Designing a minibinder against ESX-1 secretion-associated protein EspD

Target, EspD from Mycobacteriaceae: MQPGHDLPPQHPSVTVSDPARTITATTVNGYTTNIKLTPAALNGTEADLAAKILAVAQFSRDRDRADRADRLVAESVAAGDNEHACRTYLHKEHNLPTHADVDAAYTAHYQQPNP

Starting binder: GLNYFEIRKDKNGNPKPVIVLMGEEIENAKLVAVFRLKNAEIEYYFDEENEEMYEVMRRKGEVGVIPVGFEGISVEEAKERIKKIVEAAR

This is the structural model for those sequences.
Amino acid sequence: MQPGHDLPPQHPSVTVSDPARTITATTVNGYTTNIKLTPAALNGTEADLAAKILAVAQFSRDRDRADRADRLVAESVAAGDNEHACRTYLHKEHNLPTHADVDAAYTAHYQQPNP
Amino acid sequence: GLNYFEIRKDKNGNPKPVIVLMGEEIENAKLVAVFRLKNAEIEYYFDEENEEMYEVMRRKGEVGVIPVGFEGISVEEAKERIKKIVEAAR
């Protein structure tokens, strides 16, 4: 049995990179399952690398949560429910972000003056 | 979760790190670097047999395991650079 490569994906994956694409994180079903590093990610200090990894991984999890909200809305609408009511419920009661929330946080994070 | 880390006992009673990925057990990965942050610790383990690296993140009682890939650099070179980054922070 080859490690992890014979099985088809059971859940959609989400991939997020920092703007410079030095670090990429993949999340499946709420869990970050892969981190990919480039030489540029390895040019900084220990603290720089650790902080960058944590940030990209968190954004991938946040994007996955927003995707999950979209899937739940689609299922509810297909069953006859109101889209706006469903989105409001998921945001308020299950704390799922919208894609706009994730986009805003991502932009705010990477627009800060950082080395 | 599907990926996790645990310490098991080998036949002699010595602690042995085990990385589990999608039900497959990686029993011979060795710790090569530890990044200590204020509220977290990130450990890198290298499995020489498969030439693969894994990140174990410890934060507020949670432990996560993430396979690490490299693009534009070999795993061996990346391993050495990660070791040097940690040594320089010491």
């Amino acid at each position: 049995m080859q490690p992890g490569h014979d099985l088809p994906p059971q859940h959609p994956s989400v991939t997020v990179s920092d703007p410079a694409r030095t670090i990429t994180a993949t999340t499946v079903n709420g869990y970050t399952t892969n981190i990919k590093l480039t030489p540029a990610a390895l040019n900084g200090t220990e603290a720089d690398l650790a902080a960058k990894i944590l940030a990209v991984a968190q954004f991938s999890r946040d994007r996955d949560r927003a995707d999950r909200a979209d899937r739940l809305v689609a299922e509810s609408v297909a069953a006859g429910d109101n889209e706006h009511a469903c989105r409001t419920y998921l945001h308020k009661e299950h704390n799922l972000p919208t894609h706009a929330d994730v986009d805003a946080a991502y932009t705010a994070h990477y627009q800060q003056p950082n080395p | 979760g599907l990926n996790y880390f645990e310490i098991r006992k080998d036949k002699n009673g010595n602690p042995k790190p085990v990385i589990v990925l999608m039900g497959e057990e990686i029993e011979n990965a060795k710790l090569v670097a530890v990044f200590r942050l204020k509220n977290a610790e990130i450990e890198y383990y290298f499995d020489e047999e498969n030439e693969e690296m894994y990140e174990v993140m410890r934060r507020k009682g949670e432990v996560g395991v993430i396979p690490v890939g490299f693009e534009g650099i070999s795993v061996e070179e990346a391993k050495e650079r990660i070791k040097k980054i940690v040594e320089a922070a010491r």

All structures and binding outcomes here were predicted by a computer model, and none was measured.

1. Changing Ile85 to Tyr in the binder's helix gave a poorer predicted binder, so the starting design remained the incumbent. Tyrosine is larger and more polar than isoleucine, but neither design could be placed reliably on the target, so no contact could explain the result.

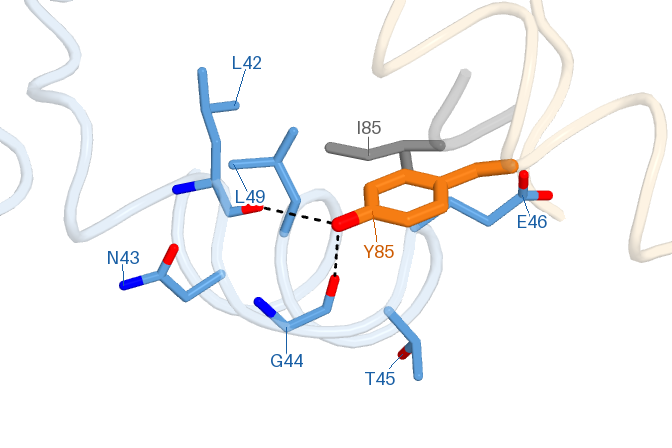
Binder Ile85 to Tyr near target Leu42, Thr45 and Glu46, with the old side chain gray, the new one orange and target residues blue. Only one of the repeated predictions is pictured each time, with dashes for its possible hydrogen bonds; the discussion ignores those that don't recur across predictions.

2. Val34 to Gly in the binder's fourth strand, together with Ile85 to Phe in its helix, came out behind in the prediction. The binding geometry stayed uncertain. Glycine often weakens strands and phenylalanine adds bulk, but neither substitution was tested alone.

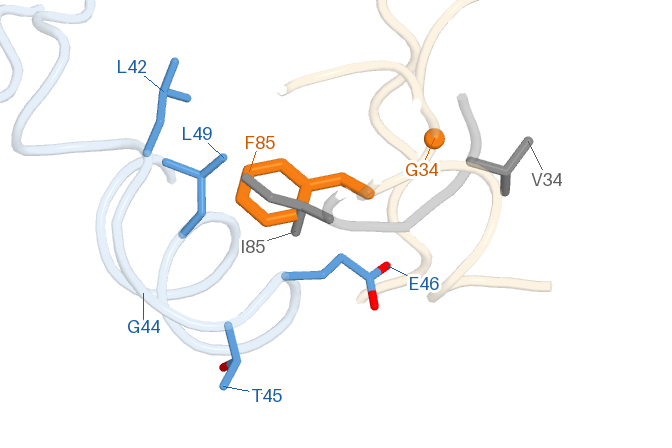
Binder Val34 to Gly and Ile85 to Phe, with target Leu42, Glu46 and Leu49.

3. With Phe70 to Ile in its seventh strand, the binder was less likely to bind, by the model. A branched side chain replaced an aromatic ring, and keeping the position hydrophobic was apparently not enough. There were no dependable contacts to compare.

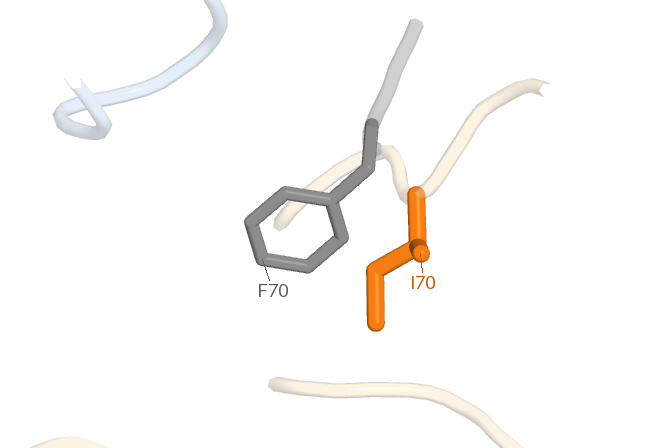
Binder Phe70 to Ile, with no target residue near enough to be shown.

4. Gly72 to Tyr, in a binder loop, was predicted to be damaging. Neither design had a trustworthy placement. Glycine allows backbone angles that other residues resist, so the loop may have needed that freedom.

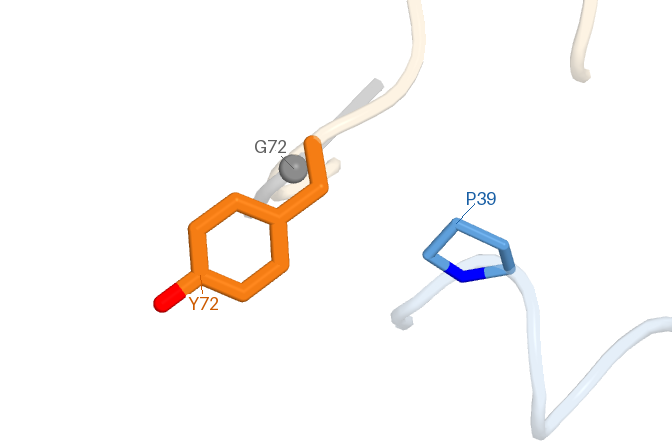
Binder Gly72 to Tyr beside target Pro39.

5. The helix substitution Arg81 to Val made a poorer predicted binder. It exchanged a long hydrogen-bond donor for a short side chain less suited to helices, though with the docking unresolved the cause remained open.

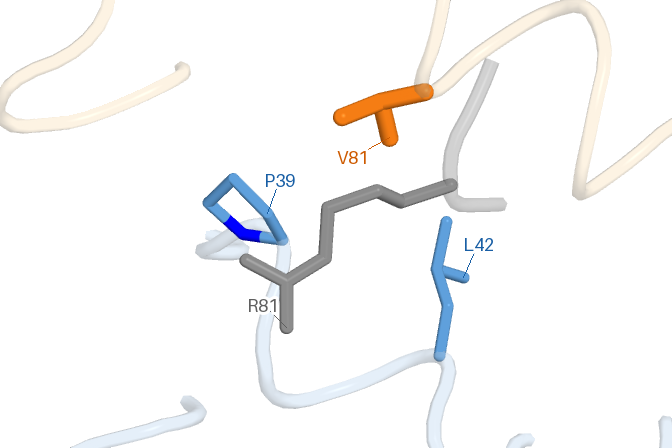
Binder Arg81 to Val near target Pro39 and Leu42.

6. Ala89 to Leu, at the end of the binder's helix, came out behind in the prediction, leaving the starting design as the incumbent. The extra bulk may have been hard to accommodate, but no reliable interface was available to show this.

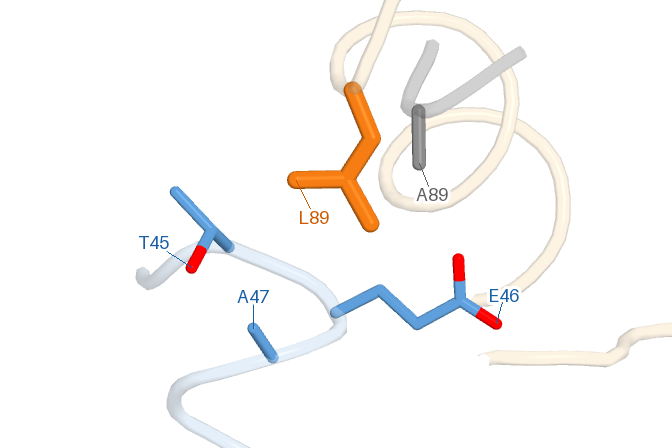
Binder Ala89 to Leu near target Thr45, Glu46 and Ala47.

7. Arg59 to Glu, in the binder's sixth strand, was predicted to stabilize the complex, and this candidate became the incumbent. The model now placed the binder with confidence, and Glu59 formed a salt bridge with target Arg61. Reversing the charge plausibly turned repulsion between two arginines into attraction.

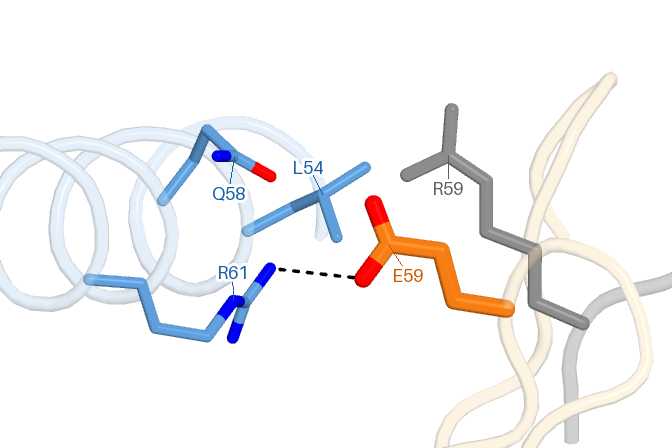
Binder Arg59 to Glu with target Leu54, Gln58 and Arg61.

8. Gly69 to Thr, in the seventh strand, gave a better predicted binder and was carried forward. Glycine already made backbone hydrogen bonds with target Ile35 and Leu37, pairing a binder strand with a target strand. Threonine kept these and added a hydrogen bond to target Asn34. Its preference for extended backbones may also have steadied the pairing.

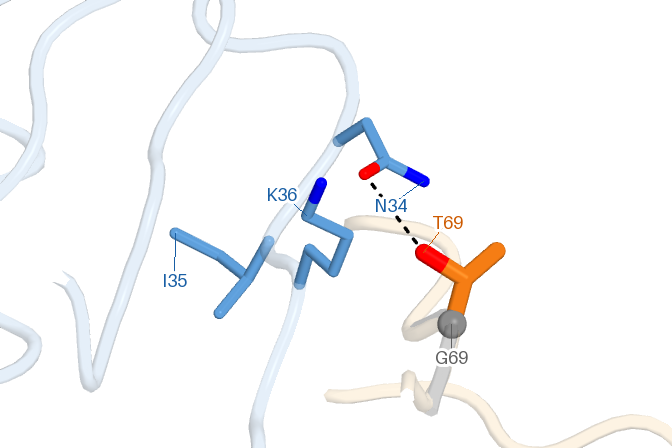
Binder Gly69 to Thr alongside target Asn34, Ile35 and Lys36.

9. Further along that binder strand, Glu71 to Val was predicted to destabilize the complex. Valine still lay against target Lys36 and kept the backbone bond to target Leu37, but the salt bridge to the lysine was gone. New packing between binder Thr69 and that lysine did not compensate, suggesting that the charge pair mattered.

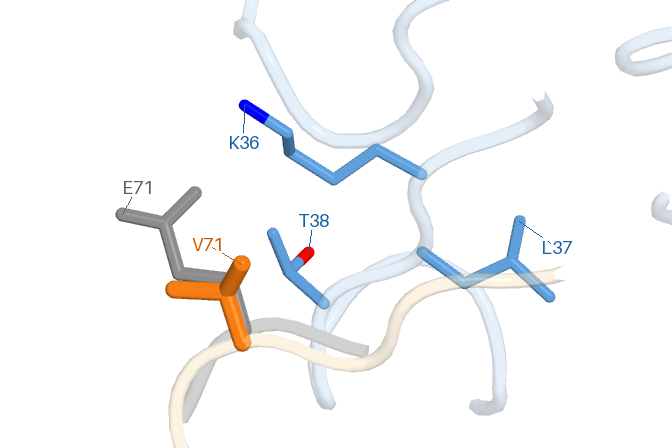
Binder Glu71 to Val with target Lys36, Leu37 and Thr38.

10. Combining Phe35 to Lys in the fourth strand with Ile66 to Tyr in the seventh left the binder far less likely to bind, by the model. In the incumbent, Phe35 rested against target Glu46, Leu49 and Ala50, and Ile66 against target Thr32, Asn34 and Ile35. The candidate could no longer be docked reliably. Either a charge on a largely nonpolar patch or crowding beside the paired strands could have been responsible.

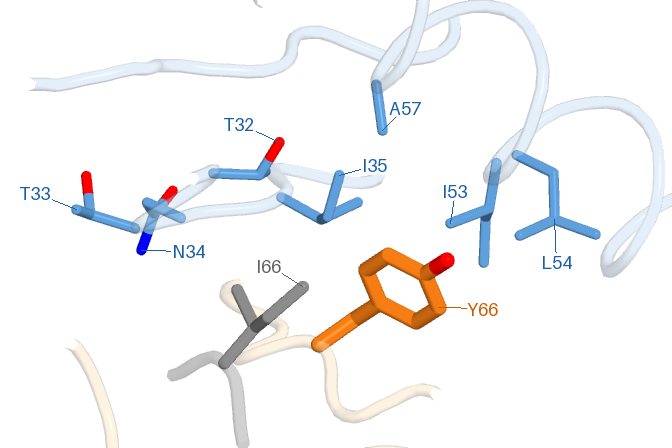
Binder Ile66 to Tyr with target Thr32, Asn34, Ile35 and Ile53.

11. Gly72 to Val in the binder loop was predicted to be severely damaging. Glycine had only grazed target Pro39, yet with valine the binder had no well-defined position on the target. Since tyrosine had also fared poorly here, the loop probably needed glycine's flexibility or small size.

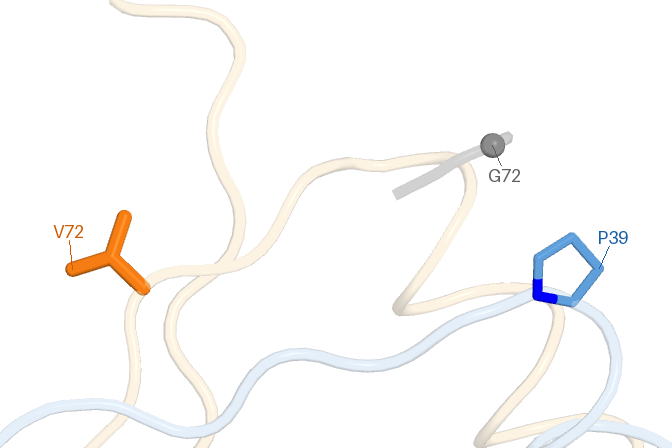
Binder Gly72 to Val beside target Pro39.

12. Arg36 to Tyr and Phe70 to Leu, in the binder's fourth and seventh strands, together came out behind in the prediction. Tyr36 made a backbone hydrogen bond to target Glu46, which arginine had only brushed. Leu70 retained the packing against target Leu37, and binder Thr69 gained contact with target Lys36. These contacts did not explain the decline, although the earlier isoleucine at position 70 had also been unfavorable.

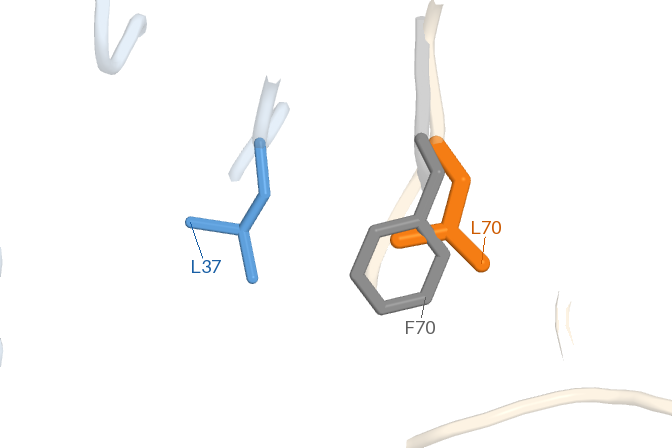
Binder Phe70 to Leu beside target Leu37.

13. Shortening Ile85 to Val in the helix produced a poorer predicted binder. Isoleucine touched target Leu42 and Glu46, whereas valine touched target Thr45 and Glu46. Losing the hydrophobic contact with leucine was a likely cost. Given the earlier result with tyrosine, the site seemed to prefer an aliphatic side chain of intermediate size.

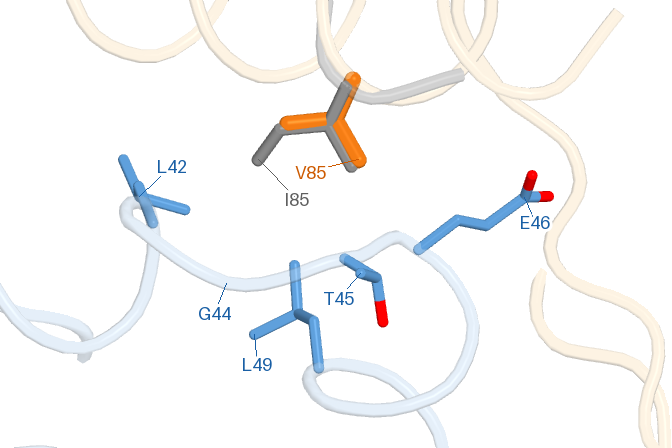
Binder Ile85 to Val with target Leu42, Thr45 and Glu46.

14. Glu55 to Met in the binder's sixth strand, paired with Ile66 to Ala in the seventh, was predicted to be advantageous, and both entered the incumbent. Glutamate had scarcely reached target Ile35 and Ile53, while methionine packed against both, as suits a flexible nonpolar chain. Ala66 contacted target Thr33 and Asn34, giving up target Thr32 and Ile35. Binder Leu37 shifted from target Leu54 to Ala47 and Ala51, and binder Pro67 lost a backbone hydrogen bond to target Asn34. Better hydrophobic matching was a plausible cause, but neither substitution could be credited alone.

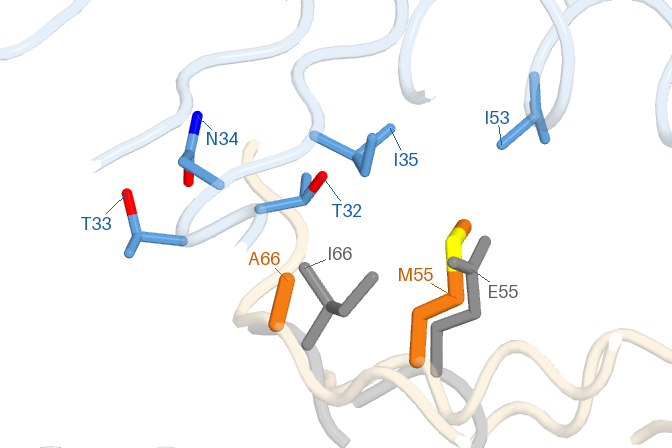
Binder Glu55 to Met and Ile66 to Ala, with target Thr33, Asn34, Ile35 and Ile53.

15. The candidate carrying Phe35 to Tyr and Tyr44 to Glu, in the fourth and fifth strands, was less likely to bind, by the model. Tyr35 preserved the ring's contacts with target Glu46, Leu49 and Ala50. Position 44 kept a faint contact with target Leu37 but lost that with target Ile53, and binder Arg36 lost its backbone hydrogen bond to target Glu46. Both substitutions added polarity near nonpolar target residues, so either might have been costly.

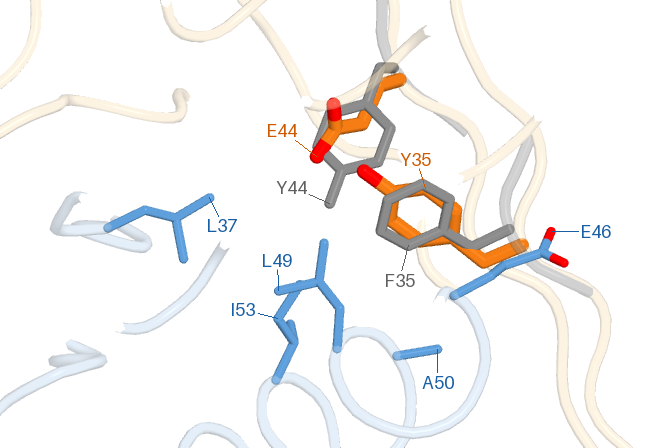
Binder Phe35 to Tyr and Tyr44 to Glu, with target Leu37, Glu46, Leu49 and Ile53.

16. Pro67 to Lys, in the binder's seventh strand, came out ahead in the prediction and was kept. Proline's backbone had bonded to target Ile35, while lysine's bonded to target Thr33 as well. Binder Leu21 also gained packing against target Thr33, and binder Met22 against target Val28 and Thr33. Proline lacks a backbone amide hydrogen, so the benefit probably came from extending the strand pairing more than from lysine's charge.

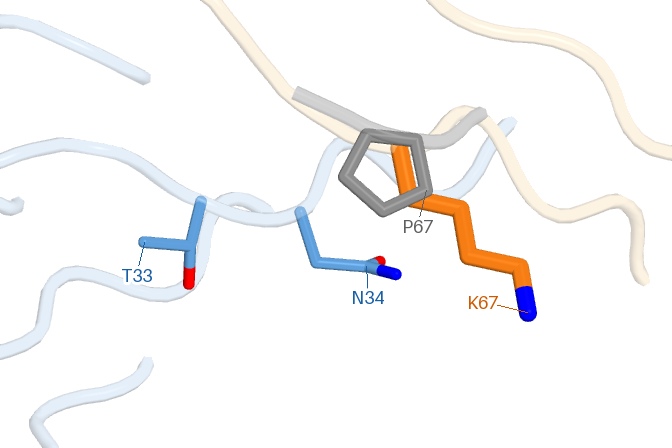
Binder Pro67 to Lys alongside target Thr33 and Asn34.

17. Val34 to Tyr, in the binder's fourth strand, was predicted to be tolerated, with no real gain, and the incumbent stayed. Valine had only skimmed target Glu46, and tyrosine found no lasting partner, consistent with a peripheral position. Binder Arg36 lost its backbone bond to target Glu46 at no evident cost.

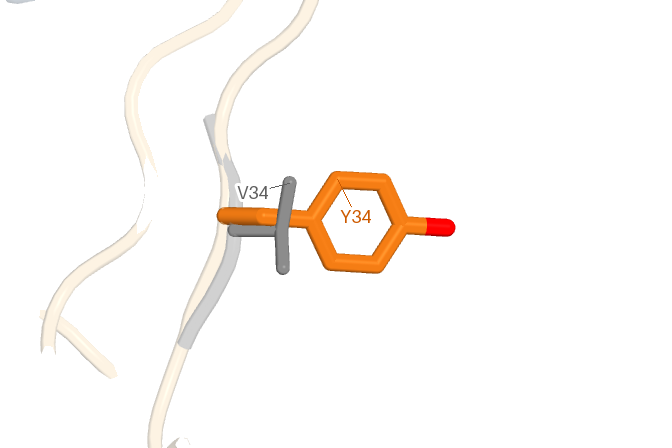
Binder Val34 to Tyr, with no target residue near enough to be shown.

18. Glu59 to Val, in the binder's sixth strand, came out about level in the prediction and was not adopted. In this incumbent, the glutamate no longer bridged to target Arg61 and only grazed target Leu54. Valine packed against that leucine, while binder Met22 lost contact with target Val28. The earlier gain at position 59 may therefore have owed much to simply removing arginine.

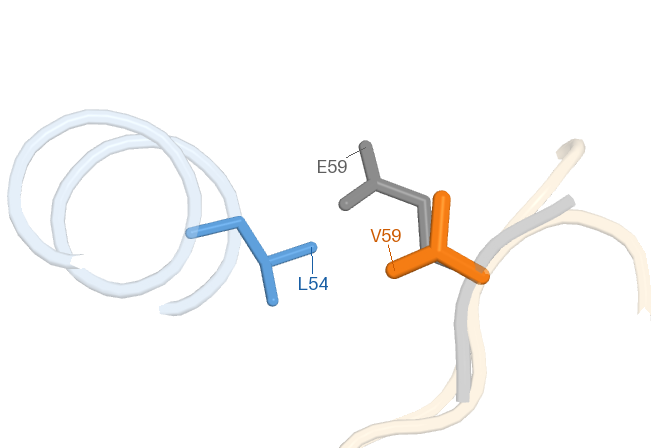
Binder Glu59 to Val beside target Leu54.

The best design overall was candidate 16, a far better predicted binder than the start, with a confidently modelled interface. It carried Glu55 to Met, Arg59 to Glu, Ile66 to Ala, Pro67 to Lys and Gly69 to Thr.

Final binder: GLNYFEIRKDKNGNPKPVIVLMGEEIENAKLVAVFRLKNAEIEYYFDEENEEMYMVMREKGEVGVAKVTFEGISVEEAKERIKKIVEAAR

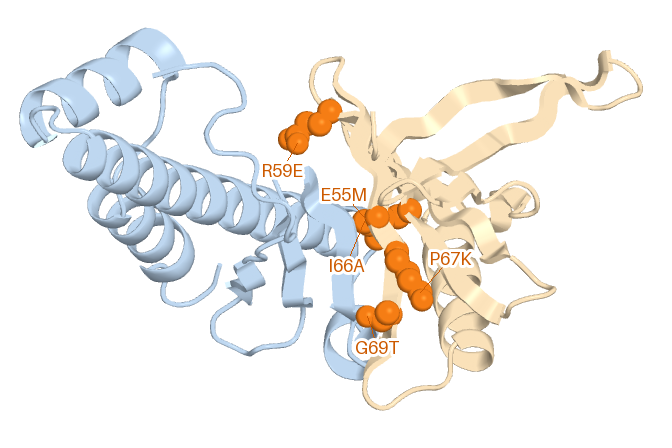
The final complex, with the target pale blue, the binder pale orange and side chains that differ from the start as orange spheres.

The predictions favored a binder that paired a strand with target Thr33 through Leu37. That strand did best with a backbone hydrogen-bond donor at binder position 67, threonine at 69 for target Asn34, phenylalanine at 70 against target Leu37, and glutamate at 71 opposite target Lys36. Beside it, nonpolar binder residues Phe35, Leu37, Ile42, Met55 and Met57 covered the target helix from Glu46 to Leu54, with Met55 favored in combination with a small Ala66. From the binder's helix and tail, Arg81 hydrogen-bonded to target Asn43 and the backbone of Pro39 and Leu42, Ile85 fitted against target Leu42, and Arg90 formed a salt bridge with target Glu46.

On the binder, the predictions disfavored arginine at 59, proline at 67, glycine at 69, loss of the charge at 71, valine at 81, leucine at 89, and either a smaller or an aromatic side chain at 85. Added polarity at 35 and 44 was suspect, though tested only in paired substitutions, and loop position 72 was best left as glycine.